# An antibody against a helical face of a YbaB/EbfC protein

An aspartate sits amid a row of acidic side chains on the YbaB/EbfC DNA-binding family protein of *Mycolicibacterium thermoresistibile*. Further along the helical surface, arginines flank a small nonpolar patch. The binder is an antibody Fv.

Target sequence: MTADRPVSGLPHLLGEARRFDAAMARARARLTILDDALDELGAVRGRAASPCGHAAAEVDHTGCLIGLTLTPAAARLDPGRVGDLIVETSTAAVQDLHRRRCRSVRELIAQLGVN

Starting Fv: VH: QVQLQQPGAELVKPGASVKLSCKASGYDFTVYFMHWVKQRPGRGLEWIGRIIPFLNAIKYNEKFKSKATLTVDKPSSTAYMQLSSLTSEDSAVYYCARDDDYSPGGDFYWGQGTTLTVSS VL: QAVVTQESALTTSPGETVTLTCRSSTGAVTTRNYANWVQEKPDHLFTGLIGGTNNRVPGVPARFSGSLIGDKAALTITGAQTEDEAIYFCALRSRGLWVFGGGTKLTVL

Modelled complex:
């Protein structure tokens, strides 16, 4: 800027408008990344099978049990053992869900450029 | 005016790699997503992935994760896609397309496409 | 995983209204799928028409409109013109991925 002449407002205003537009565009890009991540997180599932092979469980993104499979051989087990098996297998499915969610969040943080 | 310039054709041999370019003009290259799309006759269009230059944040279609590598050169406003271990399955037209800024995942402004021929 | 399905071909006449549809194998199409419509003319000339379900790209003629009809995304051409003869693709976004339909060949005659 020179002290001898009025600063033309047009070059300054255009410069500020360009900076504002760039900031808005960067914000929109981050919103797109977040929107994609929300869809991915809502679709995450946790899954586990028991070591004995008699039970398999699936949980949704909230940890709610949405699938449970027992082999016919599980019907020959003591009822208390079947109960323990279901709890153990469902818990393992939730742990799998947690691992998958953590991976998704780490990727999101990396994509947003936040450290 | 948004323009995306791509070479018209590339001829390469199986097993080689190729780096396809997309030179952008008419907008701020750094703050818009650049997408890459594959077109094969009878197979329609396949989305390969996208990159946003100012973050260098990349998302791939899982089908292409081991095949394609997206990069940018900000000073030249040029996006690149490298395709590795080429086979006849990779013969296609490849487009770059810029995302529109009116909504998340908005419209695309398309390049003219590069015809890649993988031939022995 | 998702399959996006479009009519393979449609025929219309100049001045008529025609509607192209876009269906997803995974369920009803909603605004969260950000339905996109692109026009392909000879020599691989792609032009974006509609994004985010119903947002017309600047410069696209007003005769093109996008909507949701039932479980599908739709592109409506009100008063088709002979230059509208082209292949029309839809794309749906899900989980940060885009899936394109097979395209609809529109014949105007």
């Amino acid at each position: 800027m020179t002290a001898d002449r009025p600063v033309s407002g047009l070059p300054h205003l255009l410069g500020e408008a360009r900076r504002f537009d760039a900031a808005m565009a960067r914000a929109r890009a981050r919103l797109t990344i977040l929107d994609d991540a929300l869809d991915e997180l809502g679709a995450v599932r946790g899954r586990a099978a028991s070591p004995c092979g008699h039970a398999a469980a699936e949980v949704d993104h909230t940890g709610c049990l949405i699938g449970l499979t027992l082999t016919p051989a599980a019907a020959r087990l003591d009822p208390g053992r079947v109960g323990d098996l279901i709890v153990e297998t469902s818990t393992a499915a939730v742990q799998d869900l947690h691992r998958r969610r953590c991976r998704s969040v780490r990727e999101l943080i990396a994509q947003l450029g936040v450290n | 005016q948004v323009q995306l310039q791509q070479p018209g054709a590339e001829l390469v041999k199986p097993g080689a790699s190729v780096k396809l370019s997309c030179k952008a003009s008419g907008y701020d290259f750094t703050v818009y997503f650049m997408h890459w799309v594959k077109q094969r006759p009878g197979r329609g269009l396949e989305w390969i992935g996208r990159i946003i230059p100012f973050l260098n944040a990349i998302k791939y279609n899982e089908k292409f994760k081991s095949k394609a590598t997206l990069t940018v050169d900000k000073p030249s406003s040029t996006a690149y896609m490298q395709l590795s271990s080429l086979t006849s399955e990779d013969s296609a037209v490849y487009y770059c397309a810029r995302d529109d800024d009116y909504s998340p995942g908005g419209d695309f402004y398309w390049g003219q496409g590069t015809t890649l021929t993988v031939s022995s | 995983q998702a399959v996006v399905t479009q009519e393979s071909a449609l025929t219309t006449s100049p001045g008529e209204t025609v509607t192209l549809t876009c269906r997803s194998s995974t369920g009803a199409v909603t605004t969260r799928n950000y339905a996109n419509w692109v026009q392909e003319k000879p020599d691989h000339l792609f032009t974006g028409l509609i994004g985010g379900t119903n947002n017309r790209v600047p410069g696209v003629p007003a005769r093109f409109s996008g909507s949701l009809i039932g479980d599908k995304a739709a592109l409506t051409i009100t008063g088709a013109q002979t230059e509208d003869e082209a292949i029309y693709f839809c794309a749906l976004r899900s989980r940060g991925l885009w899936v394109f339909g097979g395209g609809t060949k529109l014949t105007v005659l």

Heavy- and light-chain residues carry the prefixes H: and L:, numbered sequentially along each chain; unprefixed residues are the target's. Every structure and outcome here is a computational prediction, untested by experiment.

Initially, that aspartate, Asp36, pairs with H:Arg50 and L:Arg93. L:Arg32 pairs with Asp35 and Asp39, and H:Lys59 with Glu40. The starting Fv serves as the first lead.

## The heavy-chain loops

The first candidate combines H:Asp28 to Phe, H:Phe33 to Val and H:Asp101 to Tyr, and is predicted to bind far worse than the start. H:Phe33 originally covers Ala29, Thr32 and Ile33, while neither aspartate has a stable contact. Valine offers less surface, but the candidate has no reliable pose to reveal a cause.

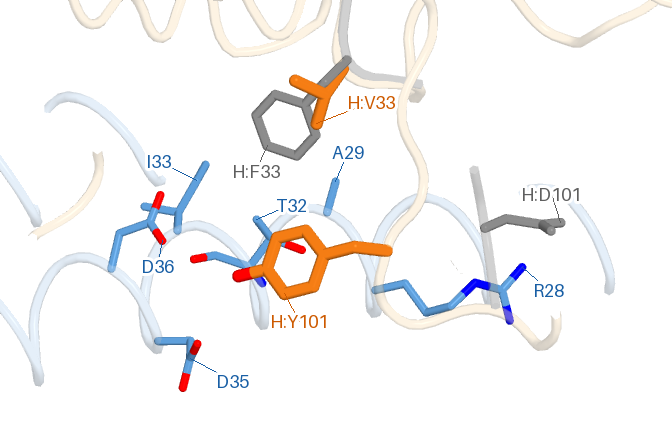
H:Asp101 to Tyr and H:Phe33 to Val, overlaid on the earlier pose near Arg28, Ala29, Thr32 and Ile33, with old side chains gray, new ones orange and target residues blue. Dashes in these pictures mark polar contacts in a single prediction; the text counts only contacts that most of the models share.

With H:Pro104 to Arg, in CDR-H3, estimated affinity is higher, and this becomes the current lead. Proline rests on Thr32, whereas arginine finds no lasting partner. Contacts do not explain the gain, though positive charge may suit the nearby acids.

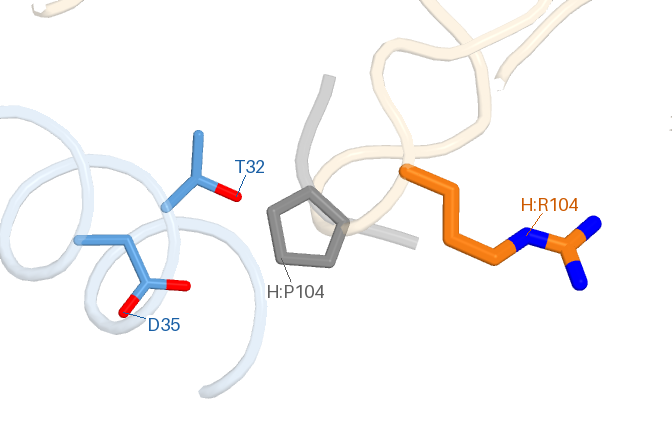
H:Pro104 to Arg, with Thr32 and Asp35.

CDR-H2 next takes H:Phe54 to Val and H:Leu55 to Tyr; modelled affinity decreases sharply. Phenylalanine spans Arg26, Ala29 and Arg30, but valine reaches only Arg26. Tyrosine keeps leucine's contact with Arg30 and hydrogen-bonds to the Arg26 backbone, while H:Ile58 loses its backbone bond to Gln111. The new bond apparently cannot offset the disturbance.

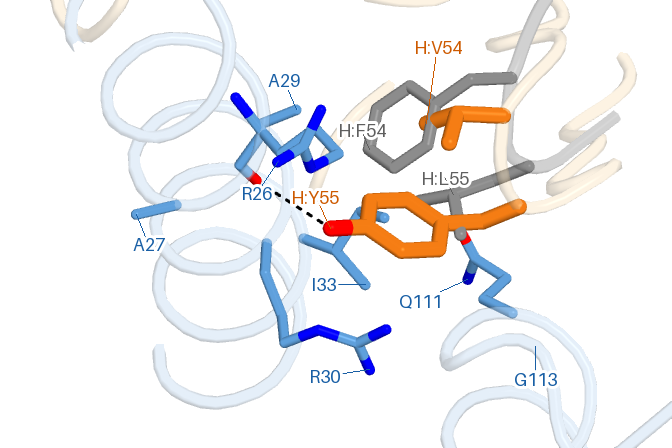
H:Leu55 to Tyr and H:Phe54 to Val, with Arg26, Ala29, Arg30 and Gln111.

## The acidic row and the loops around it

For H:Arg50 to Lys, H:Tyr102 to Pro and L:Arg93 to Leu, the prediction is that binding is steeply down. In the current lead these residues respectively hydrogen-bond to Gln111, lie against Arg28 and Ala29, and pair with Asp36. Leucine cannot form that salt bridge, but no trustworthy pose emerges to apportion blame.

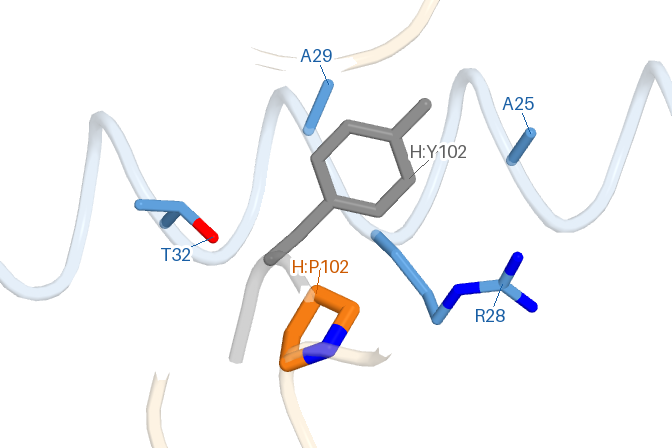
H:Tyr102 to Pro, with Arg28 and Ala29.

According to the prediction, H:Ile58 to Lys with L:Arg95 to Gly binds better, and both mutations are carried forward. The CDR-L3 arginine lies across Asp39, Glu40 and Ala43 without a salt bridge; glycine instead hydrogen-bonds to Asp39 through its backbone, perhaps by fitting closer. H:Lys58 only grazes Gln111, losing the backbone bond. The H:Ile52 contact with Ala29 and the L:Gly96 bond to Asp36 also lapse.

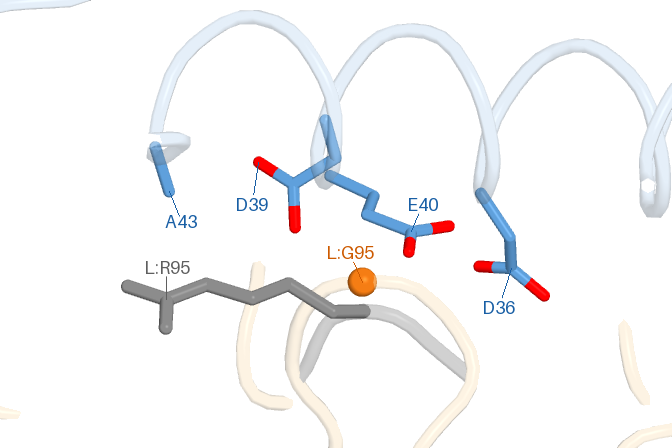
L:Arg95 to Gly, with Asp39, Glu40 and Ala43.

Affinity after H:Tyr102 to Arg is estimated to be close to that of the current lead, which stays. Neither side chain now engages the target consistently, and a new salt bridge from H:Arg104 to Asp35 brings no evident benefit.

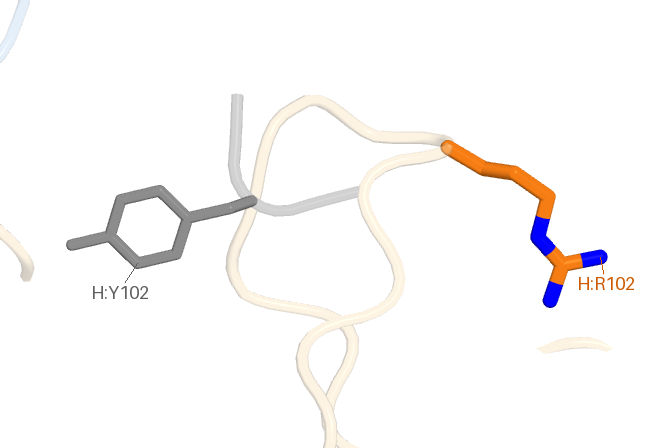
H:Tyr102 to Arg, with the old binder overlaid on the new pose and no target residue near enough to draw.

Pairing H:Asn56 to Asp with L:Gly95 to Arg decreases computed affinity. Arginine again lies over Asp39, Glu40 and Ala43, replacing glycine's backbone bond, and the lapsed H:Ile52 and L:Gly96 contacts return. Neither residue at H:56 holds the target. This suggests a preference for glycine at L:95, although the added negative charge may contribute.

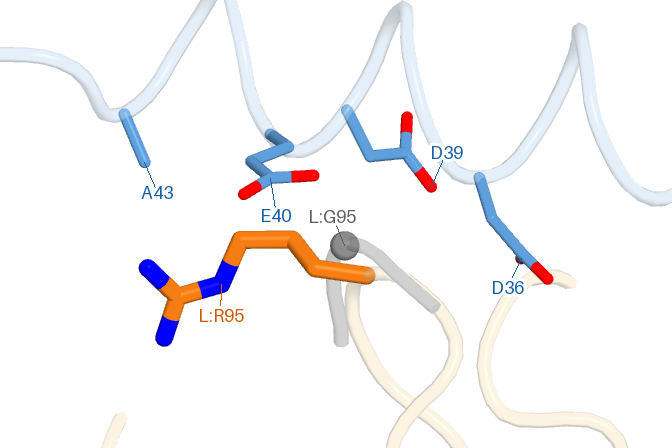
L:Gly95 to Arg, with Asp39, Glu40 and Ala43.

For H:Arg50 to Asn with L:Arg93 to Pro, predicted binding is far down. The hydrogen bond to Gln111 and the salt bridge to Asp36 disappear, as does the L:Gly95 bond to Asp39. Contacts gained at Ala29, Thr32 and Gln111 seem poor compensation for removing two long, positive side chains facing an acidic surface.

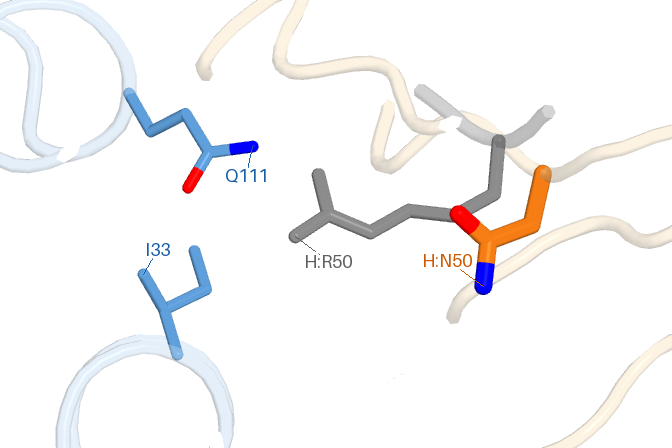
H:Arg50 to Asn, with Ile33 and Gln111.

## The rim of the site

A candidate with H:Ile52 to Leu, H:Asn56 to Asp and H:Tyr102 to Arg is predicted to bind much like the current lead, and is set aside. Leucine settles on Ala29, which isoleucine only brushes, but H:Phe54 loses that contact, suggesting an even exchange. H:Asp56 remains unengaged and H:Arg102 skims Arg28.

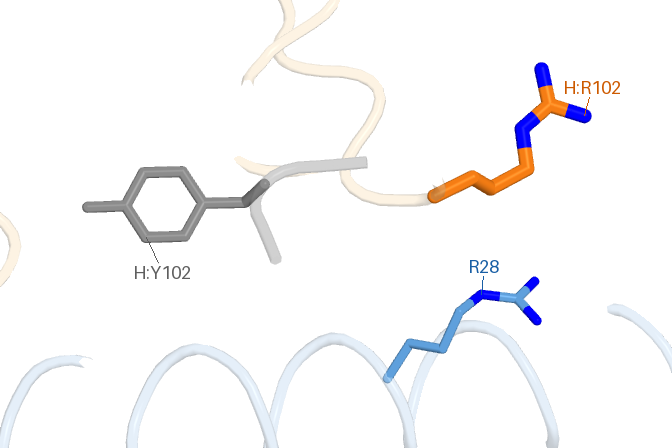
H:Tyr102 to Arg near Arg28, with the old binder overlaid on the new pose.

H:Tyr32 to Arg, in CDR-H1, gives an estimated affinity close to the current lead's, and is not kept. Tyrosine has no persistent contact and arginine just reaches Ala25, as befits a peripheral position.

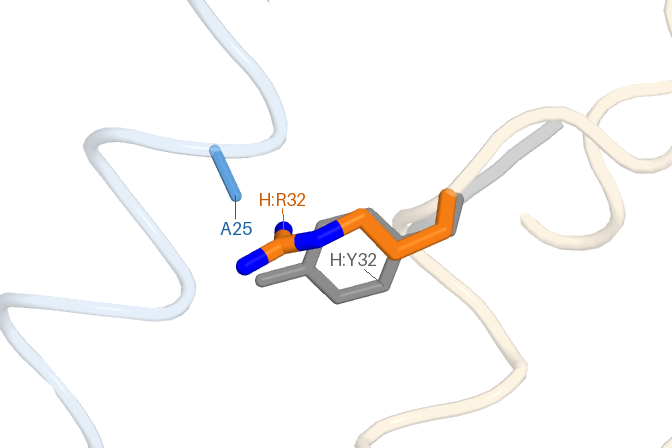
H:Tyr32 to Arg, with Ala25.

With H:Tyr32 to Arg, H:Ile52 to Leu and L:Arg32 to Asn, modelled affinity roughly matches the current lead, which stands. Leucine again takes Ala29 from H:Phe54, and neither residue 32 holds the target. The lost CDR-L1 salt bridge to Asp35 thus appears dispensable here.

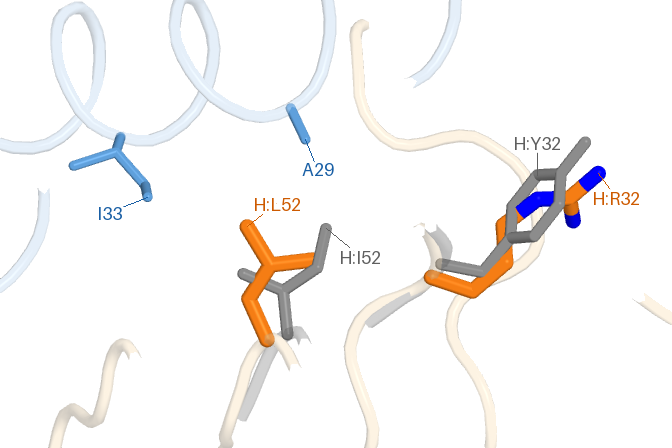
H:Ile52 to Leu and H:Tyr32 to Arg, with Ala29 and Ile33.

For H:Tyr32 to Arg, H:Tyr102 to Arg and L:Arg32 to Asn, predicted binding is up, and all three join the current lead. Asparagine trades the Asp35 salt bridge for a hydrogen bond to Asp39. L:Arg93 now bridges Asp35, Asp36 and Asp39, and H:Arg50 regains Asp36. The new heavy-chain arginines make little or no contact and each was neutral alone, so the gain seems to belong to the combination, perhaps through better charge pairing.

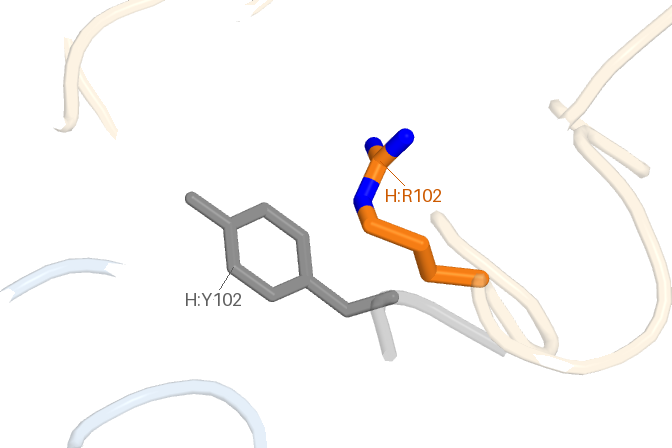
H:Tyr102 to Arg, with the old binder overlaid on the new pose and no target residue within drawing range.

## The target's arginines

The candidate with H:Leu55 to Arg, H:Asp101 to Gly and L:Arg93 to Ser is predicted to bind far worse. Where leucine rests on Arg30, arginine brings like charges together. Glycine gives up the salt bridge that H:Asp101 now makes with Arg28, and serine abandons the three aspartates. Neighboring bonds to Asp35, Asp39 and Glu107 also break. Any of the mutations could be costly.

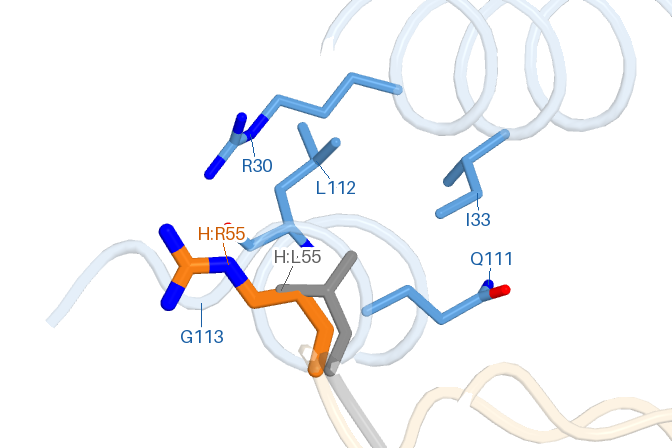
H:Leu55 to Arg, with Arg30, Gln111 and Gly113.

With H:Leu55 to Thr, H:Lys58 to Leu and H:Asp101 to Glu, estimated affinity is much lower. Glutamate preserves the Arg28 salt bridge, and H:58 still only skirts Gln111. Threonine, however, leaves Arg30 for Gly113 and Gln111, hydrogen-bonding to the latter's backbone. H:Phe33 loses Ala29, and H:Lys59 and framework H:Lys65 lose Glu107, suggesting a wider shift in fit.

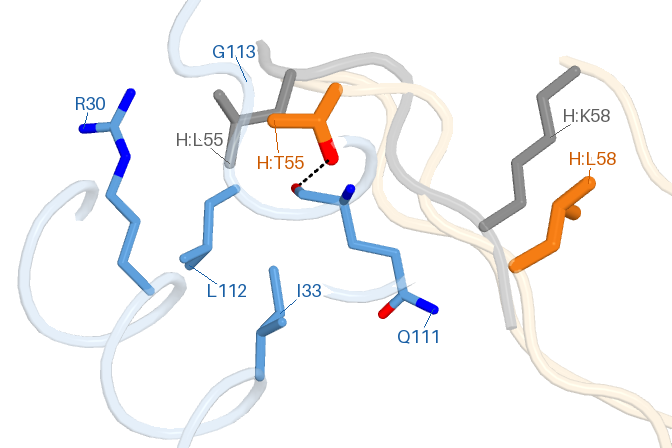
H:Leu55 to Thr and H:Lys58 to Leu, with Arg30, Gln111 and Gly113.

## The light-chain loops and the aspartates

Combining L:Asn32 to Thr, L:Tyr34 to Gln and L:Gly96 to Ser decreases computed affinity. The first two surrender hydrogen bonds to Asp39 and Asp35. Serine exchanges glycine's backbone bond to Asp39 for bonds to Glu40, while H:Arg50 loses Asp36, L:Arg93 loses Asp35 and H:Lys65 loses Glu107. The new contacts apparently cannot replace this network.

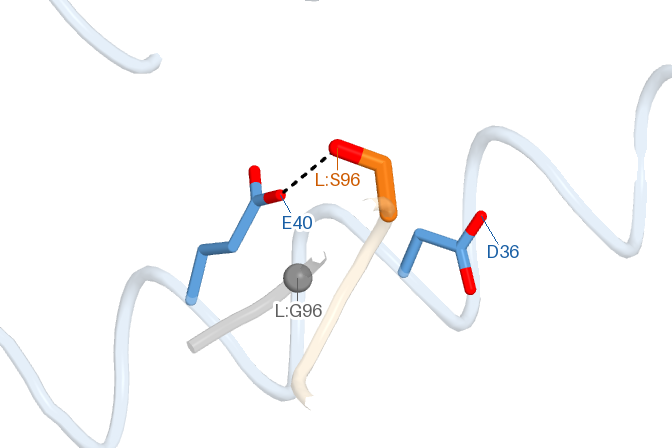
L:Gly96 to Ser near Asp36 and Glu40, with the old binder overlaid on the new pose.

For H:Lys58 to Arg, H:Arg104 to Tyr and L:Arg93 to Leu, predicted binding is down. Contacts at the heavy-chain positions hardly change. Leucine merely brushes Asp36 and Asp39, and L:Asn32 loses its hydrogen bond. The missing salt bridges are the likeliest cause, though H:104 also loses its charge.

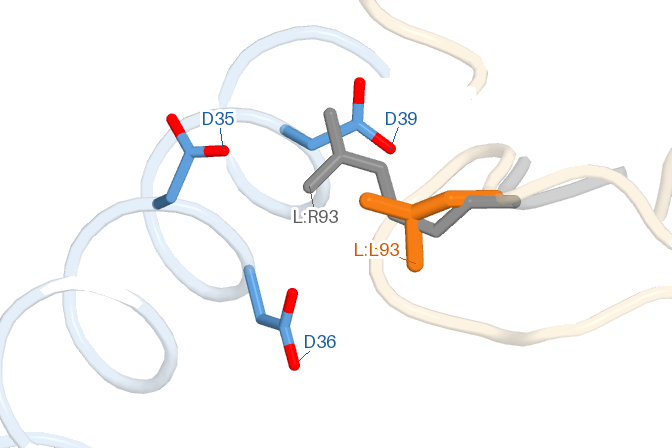
L:Arg93 to Leu, with Asp35, Asp36 and Asp39.

## The nonpolar patch

According to the prediction, H:Arg32 to Ser, H:Phe33 to Thr and H:Phe54 to Ala together bind about as well as the current lead, which is retained. Serine makes no stable contact, threonine only grazes Thr32, and alanine meets Ala25 and Arg26. H:Val31 leaves Ala25, but H:Ile52 moves onto Thr32 and Ile33, and H:Leu55 onto Arg26. These neighbors may compensate for the missing rings.

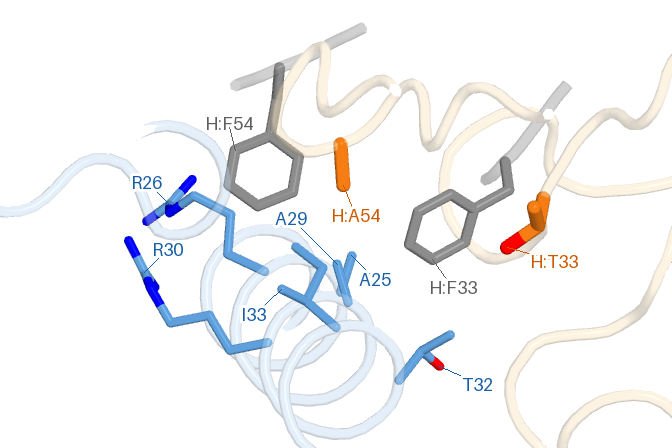
H:Phe54 to Ala and H:Phe33 to Thr, with Ala25, Arg26, Ala29, Thr32 and Ile33.

## What the target asks of a binder

The best design carries H:Tyr32 to Arg, H:Ile58 to Lys, H:Tyr102 to Arg, H:Pro104 to Arg, L:Arg32 to Asn and L:Arg95 to Gly. It is predicted to bind far better than the start, with a confidently modelled interface.

Final Fv: VH: QVQLQQPGAELVKPGASVKLSCKASGYDFTVRFMHWVKQRPGRGLEWIGRIIPFLNAKKYNEKFKSKATLTVDKPSSTAYMQLSSLTSEDSAVYYCARDDDRSRGGDFYWGQGTTLTVSS VL: QAVVTQESALTTSPGETVTLTCRSSTGAVTTNNYANWVQEKPDHLFTGLIGGTNNRVPGVPARFSGSLIGDKAALTITGAQTEDEAIYFCALRSGGLWVFGGGTKLTVL

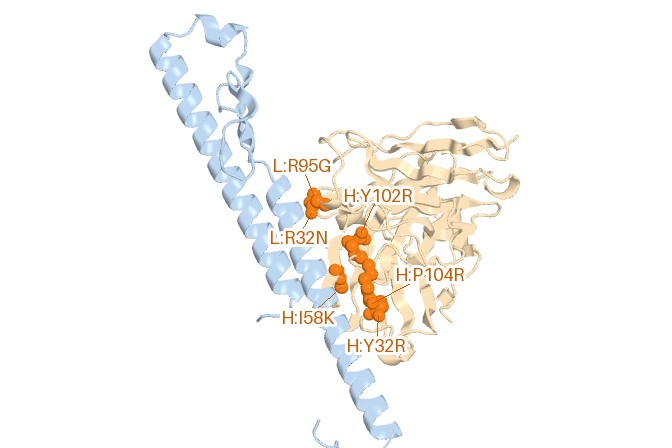
The final complex, with the target pale blue, the binder pale orange and side chains differing from the start as orange spheres.

The predictions favor well-placed positive charge: arginine at L:93 against Asp35, Asp36 and Asp39, arginine at H:50 against Asp36 and Gln111, and lysines at H:59 and H:65 toward Glu40 and Glu107. Around these, they favor hydrogen-bond donors at L:32 and L:34, and glycines at L:95 and L:96 whose backbones reach Asp39. Arginine at H:104 helps without a steady contact.

Toward the other end, the favored residues are aspartate at H:101 opposite Arg28, leucine at H:55 against Arg30, and nonpolar cover for Ala29, Thr32 and Ile33. H:Phe33, H:Ile52 and H:Phe54 supply that cover, although the rings appear replaceable when neighbors repack.

The predictions discourage removing L:Arg93 or H:Arg50, replacing H:Leu55 or H:Asp101, and placing positive charge beside Arg30. Those changes are only seen alongside others, so their individual costs remain inferences.